Scientist: The residue that stands out on this target, a FeoA family protein from an unclassified Methanoculleus, is a phenylalanine near the start of the chain: a large greasy ring on a helix, with small alanines close by. What must an antibody bring to a site built around it? Here are the sequences.
Target: MMGGVYPFAFLVAGTEATIADIRGGREMRVRLSGMGLCPEARVTIRSANQGSVIVAVGDARYALSRGIAAKILIRETQETV
Starting antibody Fv, VH and VL: VH: QVQLQESGPGLVKPSETLSLTCTVSGSSLLTNPIHWVRQPPGKGLEGLGVISPIGVTEYNSALMSRVTISKDNSKSQVSLKMSSLTAADTAVYYCARMARRRSLDVWGQGTTVTVSS VL: DIQMTQSPSSLSASLGDRVTISCSASQGISKYLNWYQQKPDGTVKLLIYYASKLQSGVPSRFSGSGSGTDYTLTISSLQPEDIATYYCQQGYNLLATFGGGTKLEIK

Computed backbone of the complex, before any changes:
Amino acid sequence: MMGGVYPFAFLVAGTEATIADIRGGREMRVRLSGMGLCPEARVTIRSANQGSVIVAVGDARYALSRGIAAKILIRETQETV
Amino acid sequence: QVQLQESGPGLVKPSETLSLTCTVSGSSLLTNPIHWVRQPPGKGLEGLGVISPIGVTEYNSALMSRVTISKDNSKSQVSLKMSSLTAADTAVYYCARMARRRSLDVWGQGTTVTVSS
Amino acid sequence: DIQMTQSPSSLSASLGDRVTISCSASQGISKYLNWYQQKPDGTVKLLIYYASKLQSGVPSRFSGSGSGTDYTLTISSLQPEDIATYYCQQGYNLLATFGGGTKLEIK
Repeated sequence: MMGGVYPFAFLVAGTEATIADIRGGREMRVRLSGMGLCPEARVTIRSANQGSVIVAVGDARYALSRGIAAKILIRETQETV
Repeated sequence: QVQLQESGPGLVKPSETLSLTCTVSGSSLLTNPIHWVRQPPGKGLEGLGVISPIGVTEYNSALMSRVTISKDNSKSQVSLKMSSLTAADTAVYYCARMARRRSLDVWGQGTTVTVSS
Repeated sequence: DIQMTQSPSSLSASLGDRVTISCSASQGISKYLNWYQQKPDGTVKLLIYYASKLQSGVPSRFSGSGSGTDYTLTISSLQPEDIATYYCQQGYNLLATFGGGTKLEIK
């Protein structure tokens, strides 16, 4: 278990986070990368329902399934000193 | 304001399954994860598990074989089930809302569960 | 698993005293340390999050500090309503783990 990093599915609404890693095969990583969902990307949750979440990355919005949202690992944006 | 309230049986027999419900008002289950936390008599707080807005769960590894957390968004409820109860499961059970920095910013009042023959 | 160690386990102090409670993590937790107050009736409130940030509605006599593995909760001038048990909690990992608690009593 990576410390300080947790699945995107657990991100509190209104919180900005940075993608740290993606737990998935090459096909999934390529697909997500084409959407701008890759390491170091800044993301937020725009909305959720019972089985999916709308991710915001830049000006783009995408619906992610529960399974995909559980495999995108994030860390919250830390305050700078 | 945001309020959480736990409900369930106060007395349960060993080997049975505990079933508790956390009712959330003033906030959406779609914005924040919900934690379950317990406190045995005279002891400290122990996290049991957490459920995300979209239903992904993570459990305390010591208890994961016996604990299930689920939610019903239409009733604004989060449920805890714990199987194979023993006297060691006697505790006050809390639900709490997870906020930024994984803080628990709103807690229910707690419900006492006694596991006794 | 990150183990959280609180000290002291209990503490008696006089009204107006400065009270300090310590919390140590088994590894660095990057200021993901939150403090809670549990009143004798069992109600729990968040006091401090992210090591030093004061939760809304919490009196300014409460403060937190620390980094890495070592964190401190301070009450600058103890009041009667501060009789409670205090817990630290790491927010570094998703599942919360808590210190053993510090029971505070007034002499």

Colleague: Residues are numbered straight along each chain. The ring is target Phe10. Around it lie target Ala9, Arg66 and Ala70 on helices, Ile45, Ala48 and Val53 on strands, and the flexible Gly3 and Gly4. Target Glu76 adds a negative charge at one edge. The complexes discussed here are computer models, and every effect on binding is a prediction scored from them, not a measurement.

Scientist: Take the starting antibody as the template. The first design is VH Pro53→Ile/Arg100→Pro, one change in CDR-H2 and one in CDR-H3. Does it help or hurt binding to the target?

Colleague: It is predicted to help, plainly, so it becomes the template. Pro53 only grazes target Ala9, Ala48 and Asn49, while Ile53 rests firmly against Ile45 and Ala48. Arg100 sits loosely near Val12, Thr15 and Glu76, and Pro100 settles on Val12. The likely reason is that greasy side chains suit these greasy neighbours better, though the pair can't be split.

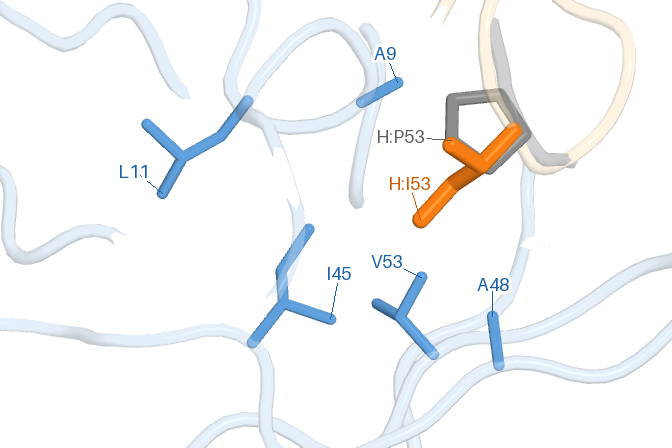
VH Pro53→Ile near target Ala9, Leu11, Ile45, Ala48 and Val53, with the old side chain in gray, the new one in orange and the target's residues in blue. Only one of the repeated predictions is pictured each time, with dashes for its possible hydrogen bonds; the text goes by what most predictions agree on, which may be fewer bonds.

Scientist: Next is VH Leu30→Phe/VL Tyr92→Phe, in CDR-H1 and CDR-L3. Does it reduce the antibody's affinity for the target?

Colleague: No, the predicted affinity stays about where it was, and the template is kept. Phe30 covers the same target Ala48 and Asn49 as Leu30 did, and Phe92 stays against Gly3 and Gly4. Losing the tyrosine's hydroxyl seems to matter little, perhaps because its ring makes the contact.

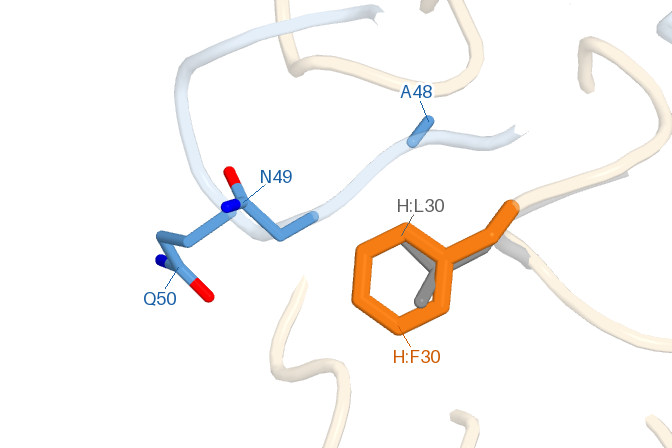
VH Leu30→Phe near target Ala48, Asn49 and Gln50.

Scientist: How does VH Ser52→Gln/VL Tyr32→Leu, in CDR-H2 and CDR-L1, affect how favourable binding is?

Colleague: It becomes far less favourable in the predictions, so the template stands. In the template, Ser52 sits against target Ala9 and Phe10, and Tyr32 lightly meets Glu76 and Gln78. The model can't place either replacement reliably, so contacts don't explain the drop. Gln52 may simply be too long and polar beside Phe10, but Leu32 could share the blame.

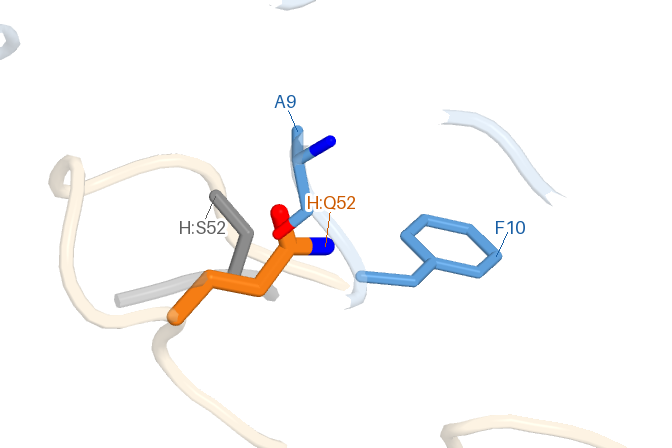
VH Ser52→Gln near target Ala9 and Phe10.

Scientist: Does VH Asn32→Leu/VL Asn93→Leu, in CDR-H1 and CDR-L3, help or hurt?

Colleague: It is expected to hurt badly, and the template stays. Leu32 does gain a firm contact with target Val12, which Asn32 only brushes. Elsewhere, though, VH Thr31 loses its backbone-to-backbone hydrogen bond with Ala13, and Ile53 comes away from Ile45. VL residue 93 has no steady target contact before or after. One new greasy contact apparently doesn't pay for those losses.

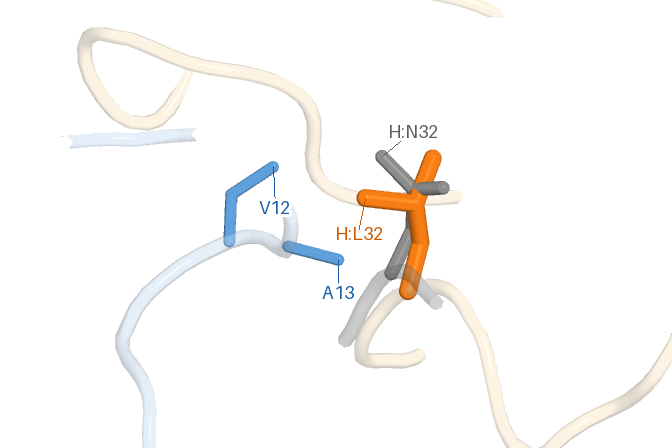
VH Asn32→Leu near target Val12 and Ala13.

Scientist: Now VH Ile54→Thr/VL Tyr32→Phe, in CDR-H2 and CDR-L1. Does this design lower affinity?

Colleague: Yes, the modelled affinity falls, and the template is unchanged. Ile54 lies across target Ala9, Gly51, Ser52, Val53 and Arg66; Thr54 keeps only Arg66, which its backbone also hydrogen-bonds. Phe32 rests on Gln78, and VL Tyr92 gains a backbone-to-backbone hydrogen bond with Gly4. Against that, VH Val56 leaves Ala9 and Arg101 loses its salt bridge with Glu76. Thr54, smaller and more polar, probably covers this greasy patch less well.

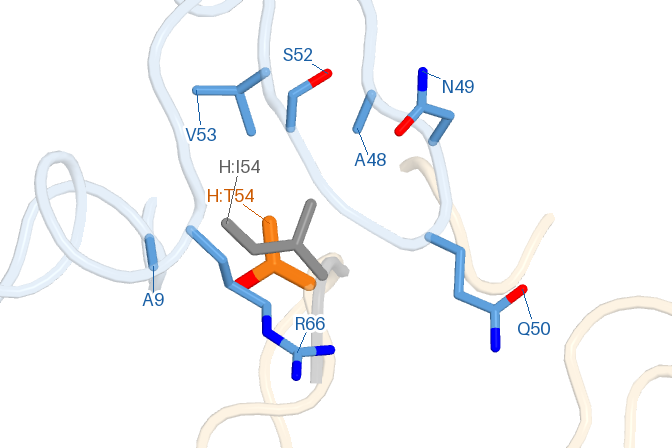
VH Ile54→Thr near target Ala9, Ala48, Asn49, Gln50, Ser52, Val53 and Arg66.

Scientist: Same position, different residue: VH Ile54→Val/Arg102→Ile, the second change being in CDR-H3. What happens to the favourability of binding?

Colleague: It goes up plainly in the predictions, and this design becomes the template. Val54 gives up target Ala9 and Gly51 but stays on Ser52, Val53 and Arg66, with a backbone hydrogen bond to Arg66. Arg102 had a hydrogen bond to Tyr6 and a salt bridge with Glu76; Ile102 simply rests on Tyr6. VL Tyr50 also gains a hydrogen bond to Gln78. Perhaps the second arginine was dispensable, since VH Arg101 still pairs with Glu76. Which change matters more is unknown.

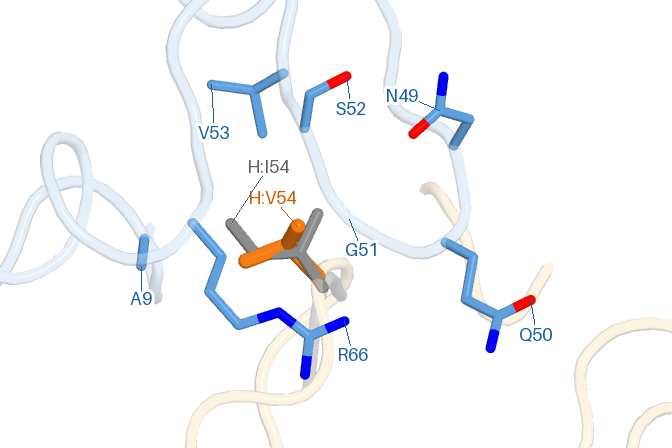
VH Ile54→Val near target Ala9, Asn49, Gln50, Gly51, Ser52, Val53 and Arg66.

Scientist: From that new template, does VH Val56→Ala/Thr57→Ile, both in CDR-H2, help or hurt?

Colleague: Neither, by prediction; the two designs come out about level and the template is kept. Val56 touches target Ala9, Phe10, Arg66 and Ala70, and Ala56 holds on to Phe10 and Arg66. VH Val54 picks up Ala9, which may offset part of the loss. Residue 57 only skims Phe10 either way.

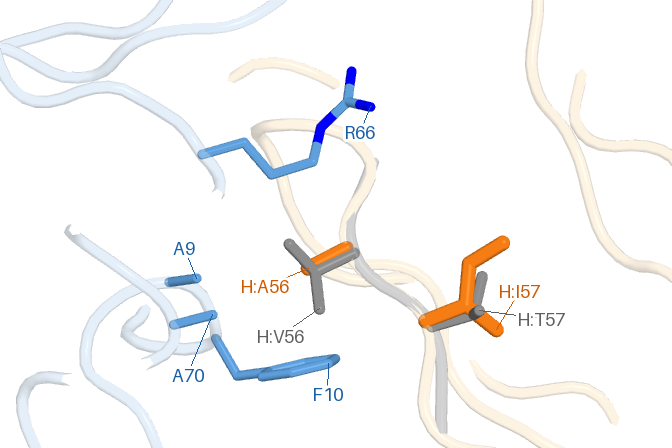
VH Val56→Ala and Thr57→Ile near target Ala9, Phe10, Arg66 and Ala70.

Scientist: VH Pro33→Leu/VL Leu94→Thr changes CDR-H1 and CDR-L3. Does it reduce affinity?

Colleague: Yes, the predicted affinity drops, and the template remains. Leu33 still meets target Phe10 and Val12, and Thr94 still meets Tyr6 and Phe10. The damage shows next door: VH Leu30 leaves Ala48, and Thr31 loses its backbone hydrogen bond with Ala13. New contacts from VH Met98 to Phe10, VH Arg101 to Glu76 and VL Tyr92 to the backbone of Gly3 don't make up for it. Proline is rigid, so replacing it may loosen this loop.

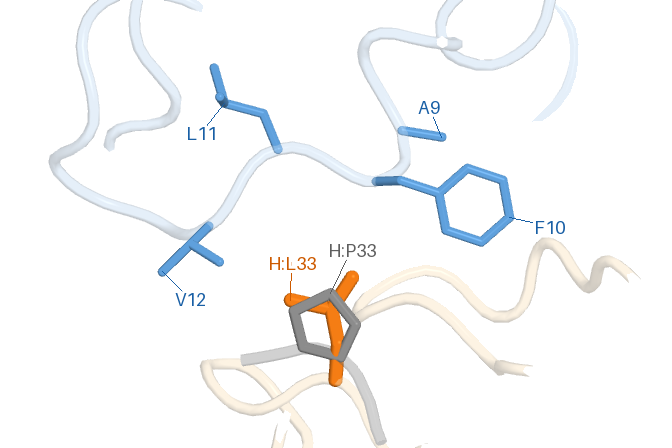
VH Pro33→Leu near target Ala9, Phe10, Leu11 and Val12.

Scientist: And VH Pro33→Leu/VL Tyr92→Trp? How does favourability change with that CDR-L3 partner?

Colleague: It goes down again in the predictions, so the template stays. Trp92 keeps target Gly3 and Gly4 and even adds a backbone-to-backbone hydrogen bond with Gly4. Leu33 keeps its own contacts too, yet VH Leu30 and Thr31 suffer the same losses as before. That recurrence points towards residue 33, without clearing the tryptophan.

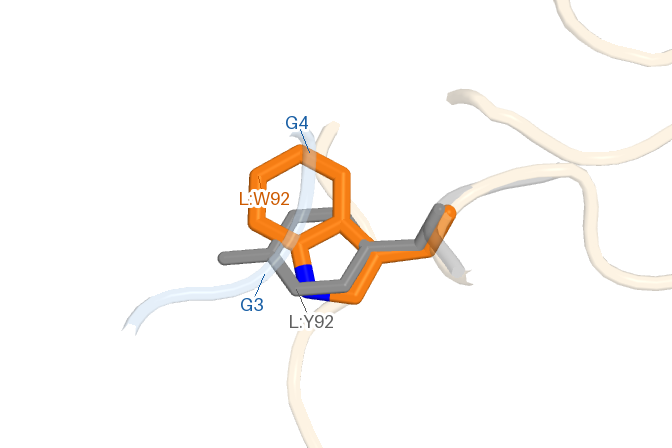
VL Tyr92→Trp near target Gly3 and Gly4.

Scientist: Does VH Leu30→Ser/VL Tyr32→His, in CDR-H1 and CDR-L1, help or hurt?

Colleague: Neither; the computed binding is about the same and the template holds. Leu30 rests on target Ala48 and Asn49, whereas Ser30 only skims Ala13 and Ala48. His32 loses the hydrogen bond Tyr32 makes to Gln78. VH Arg101 gains some contact with Glu76. Both altered positions probably lie where little binding is at stake.

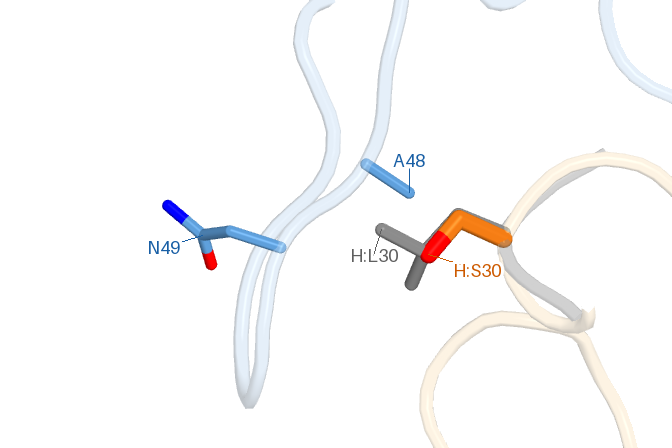
VH Leu30→Ser near target Ala48 and Asn49.

Scientist: What about VH Pro33→Ile/Val56→Tyr, in CDR-H1 and CDR-H2? Is affinity reduced?

Colleague: Yes, and by a wide margin in the predictions; the template is kept. Ile33 still touches target Phe10 and Val12, but VH Leu30 again leaves Ala48 and Thr31 again loses its bond with Ala13. Tyr56 keeps Phe10 and Ala70 while losing Ala9 and Arg66. VH Met98 gains Val12, to little effect. Tyrosine may be too bulky here, though the two changes can't be separated.

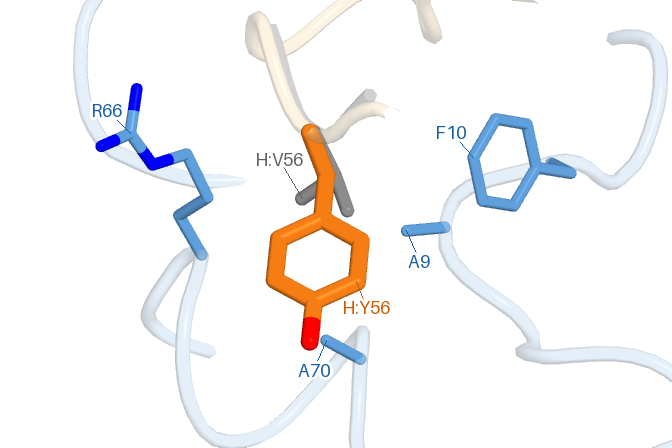
VH Val56→Tyr near target Ala9, Phe10, Arg66 and Ala70.

Scientist: VL Tyr50→His/Asn93→Ser alters CDR-L2 and CDR-L3. How is favourability affected?

Colleague: It is essentially unaffected in the predictions, and the template stays. His50 loses the hydrogen bond that Tyr50 makes to target Gln78 and has no steady contact of its own. Residue 93 has none in either form. That hydrogen bond seems to add little, perhaps because it lies at the edge of the site.

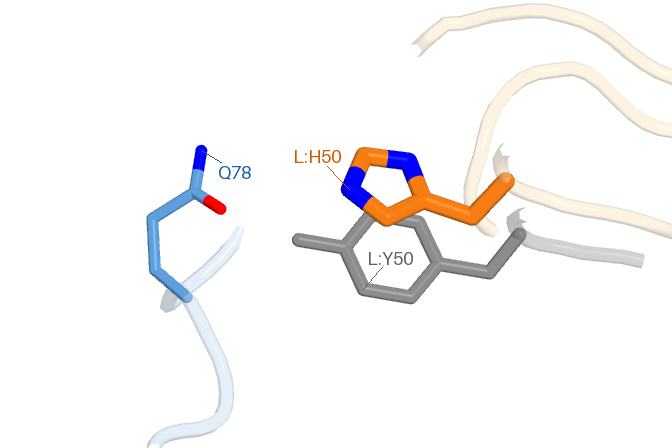
VL Tyr50→His near target Gln78.

Scientist: VH Arg101→Tyr/VL Leu94→Thr touches both third CDRs. Help or hurt?

Colleague: It is predicted to hurt, and the template stands. Arg101 forms a salt bridge with target Glu76, and its side chain hydrogen-bonds the backbone of Thr77. Tyr101 has neither, keeping only a backbone hydrogen bond to Glu76. Thr94 stays on Phe10 but loses Tyr6, while VH Met98 gains Phe10. Losing the positive charge opposite Glu76 is a plausible cause, but Thr94 may contribute.

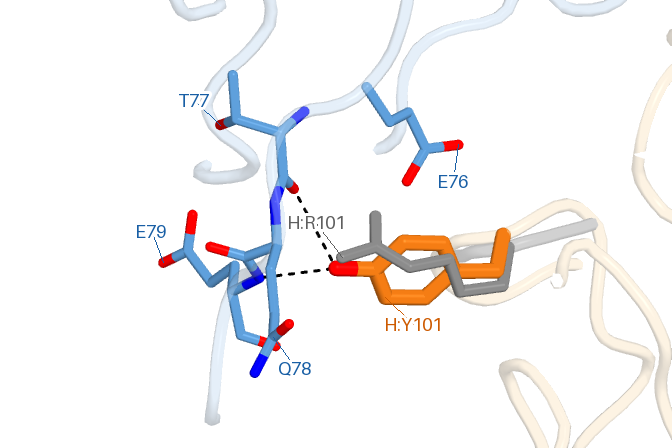
VH Arg101→Tyr near target Glu76, Thr77, Gln78 and Glu79.

Scientist: Does VL Tyr32→Phe/Leu94→Ile, in CDR-L1 and CDR-L3, reduce affinity?

Colleague: No, the modelled affinity is about unchanged, and so is the template. Phe32 trades the hydrogen bond to target Gln78 for contact with Gly3 and Gly4. Ile94, as greasy as leucine and the same size, keeps Tyr6 and Phe10. VH Arg101 also touches Glu76 and Gln78 more closely.

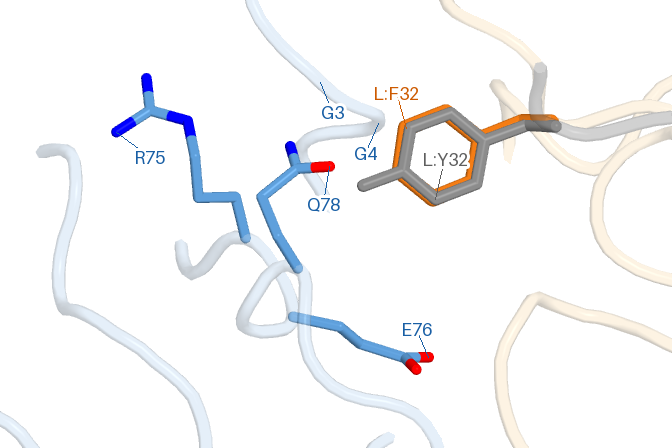
VL Tyr32→Phe near target Gly3, Gly4, Arg75, Glu76 and Gln78.

Scientist: How does VH Met98→Leu/Ala99→Val, two neighbours in CDR-H3, affect favourability?

Colleague: It leaves it about as it was in the predictions, and the template is kept. Met98 lightly meets target Tyr6, Phe10 and Val12; Leu98 only skims Val12, as does residue 99 in both forms. With such faint contacts, there is probably little to win or lose.

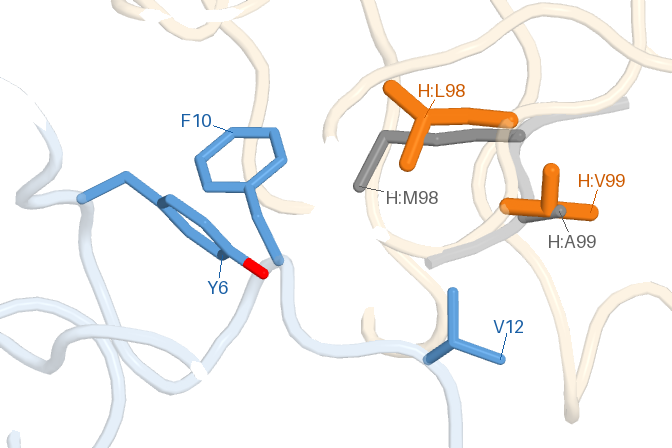
VH Met98→Leu and Ala99→Val near target Tyr6, Phe10 and Val12.

Scientist: VH Asn32→Arg/VL Tyr32→Phe changes residue 32 in both chains. Help or hurt?

Colleague: Neither, as predicted, so the template stays. VH Arg32 rests on target Val12, and VH Thr31 moves closer against Ala13. VL Phe32 loses the hydrogen bond to Gln78 and finds no steady replacement. Leu32 in VH also reached Val12, in a design that fell far behind, so that contact alone doesn't predict success.

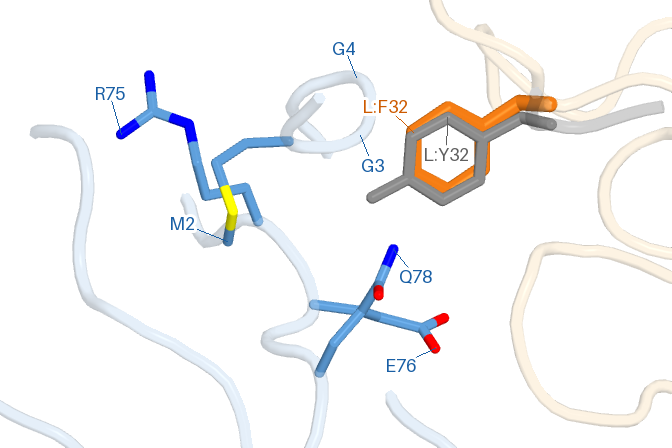
VL Tyr32→Phe near target Met2, Gly3, Gly4, Arg75, Glu76 and Gln78.

Scientist: With VL Tyr32→Phe/Tyr92→Ala, in CDR-L1 and CDR-L3, does affinity fall?

Colleague: No, it is predicted to stay about level, and the template holds. Ala92 no longer covers target Gly3 and Gly4 with a ring, but makes a backbone-to-backbone hydrogen bond with Gly4. Phe32 now rests on both glycines, which may compensate.

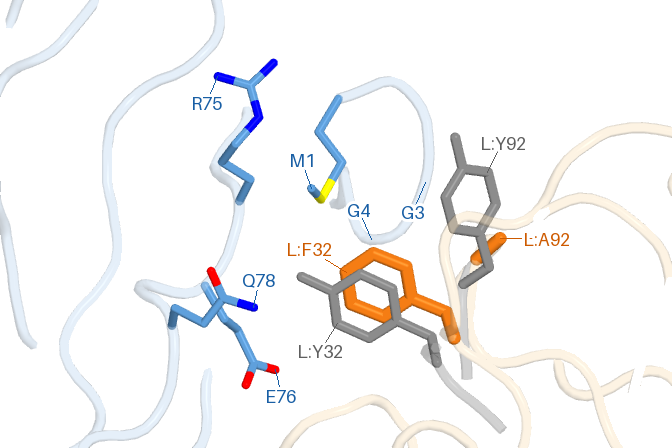
VL Tyr32→Phe and Tyr92→Ala near target Met1, Gly3, Gly4, Arg75, Glu76 and Gln78.

Scientist: And VH Val56→Leu/Thr57→Asn, back in CDR-H2? What happens to favourability?

Colleague: Nothing notable in the predictions; the template remains. Leu56 keeps target Phe10 and Arg66 but not Ala9 or Ala70, and VH Val54 comes away from Val53. Asn57 skims Phe10 as Thr57 does. A modest greasy side chain at 56 seems to be enough.

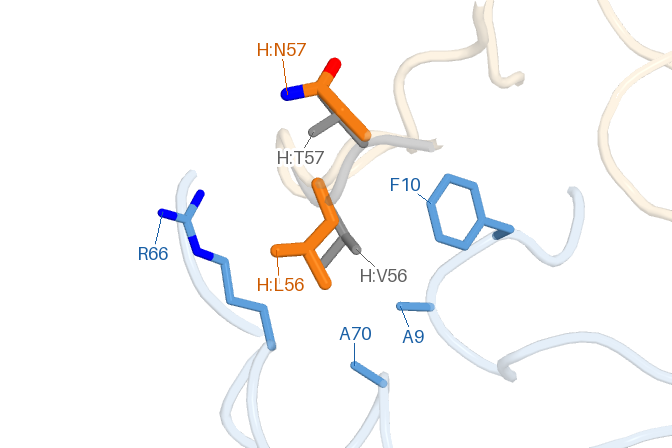
VH Val56→Leu and Thr57→Asn near target Ala9, Phe10, Arg66 and Ala70.

Scientist: So which design stands at the end?

Colleague: The one carrying VH Pro53→Ile, Arg100→Pro, Ile54→Val and Arg102→Ile, predicted to bind better than the starting antibody.
Final antibody Fv, VH and VL: VH: QVQLQESGPGLVKPSETLSLTCTVSGSSLLTNPIHWVRQPPGKGLEGLGVISIVGVTEYNSALMSRVTISKDNSKSQVSLKMSSLTAADTAVYYCARMAPRISLDVWGQGTTVTVSS VL: DIQMTQSPSSLSASLGDRVTISCSASQGISKYLNWYQQKPDGTVKLLIYYASKLQSGVPSRFSGSGSGTDYTLTISSLQPEDIATYYCQQGYNLLATFGGGTKLEIK

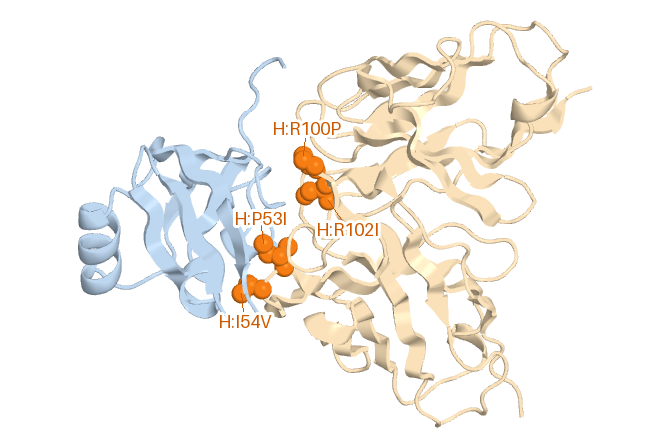
The whole final complex, with the target in pale blue, the binder in pale orange and the side chains that differ from the start as orange spheres.

Scientist: What, then, does this target want from a binder?

Colleague: Mostly a well-fitted heavy chain. Around target Phe10, the predictions favor Pro33, a small Ser52 and a modest greasy residue at 56, where valine, alanine and leucine score alike. Leucine or isoleucine at 33 always came with a weaker prediction and a lost Thr31 bond to target Ala13, though always beside a second change. Gln52 and Tyr56 look risky, with the same caveat.

Along the target's strands, they favor isoleucine at 53 and valine at 54; threonine at 54 appears too polar. In CDR-H3, they favor proline at 100, isoleucine at 102 against target Tyr6, and an arginine at 101 to answer Glu76. The evidence for each comes from paired changes.

The light chain is more forgiving. Position 32 accepts phenylalanine or histidine, 50 accepts histidine, and 92 accepts phenylalanine or alanine. At 94, leucine or isoleucine looks safer than threonine, which appeared only in weaker designs. Above all, check the neighbours: a new side chain can keep its own contacts while the loop beside it loses hold.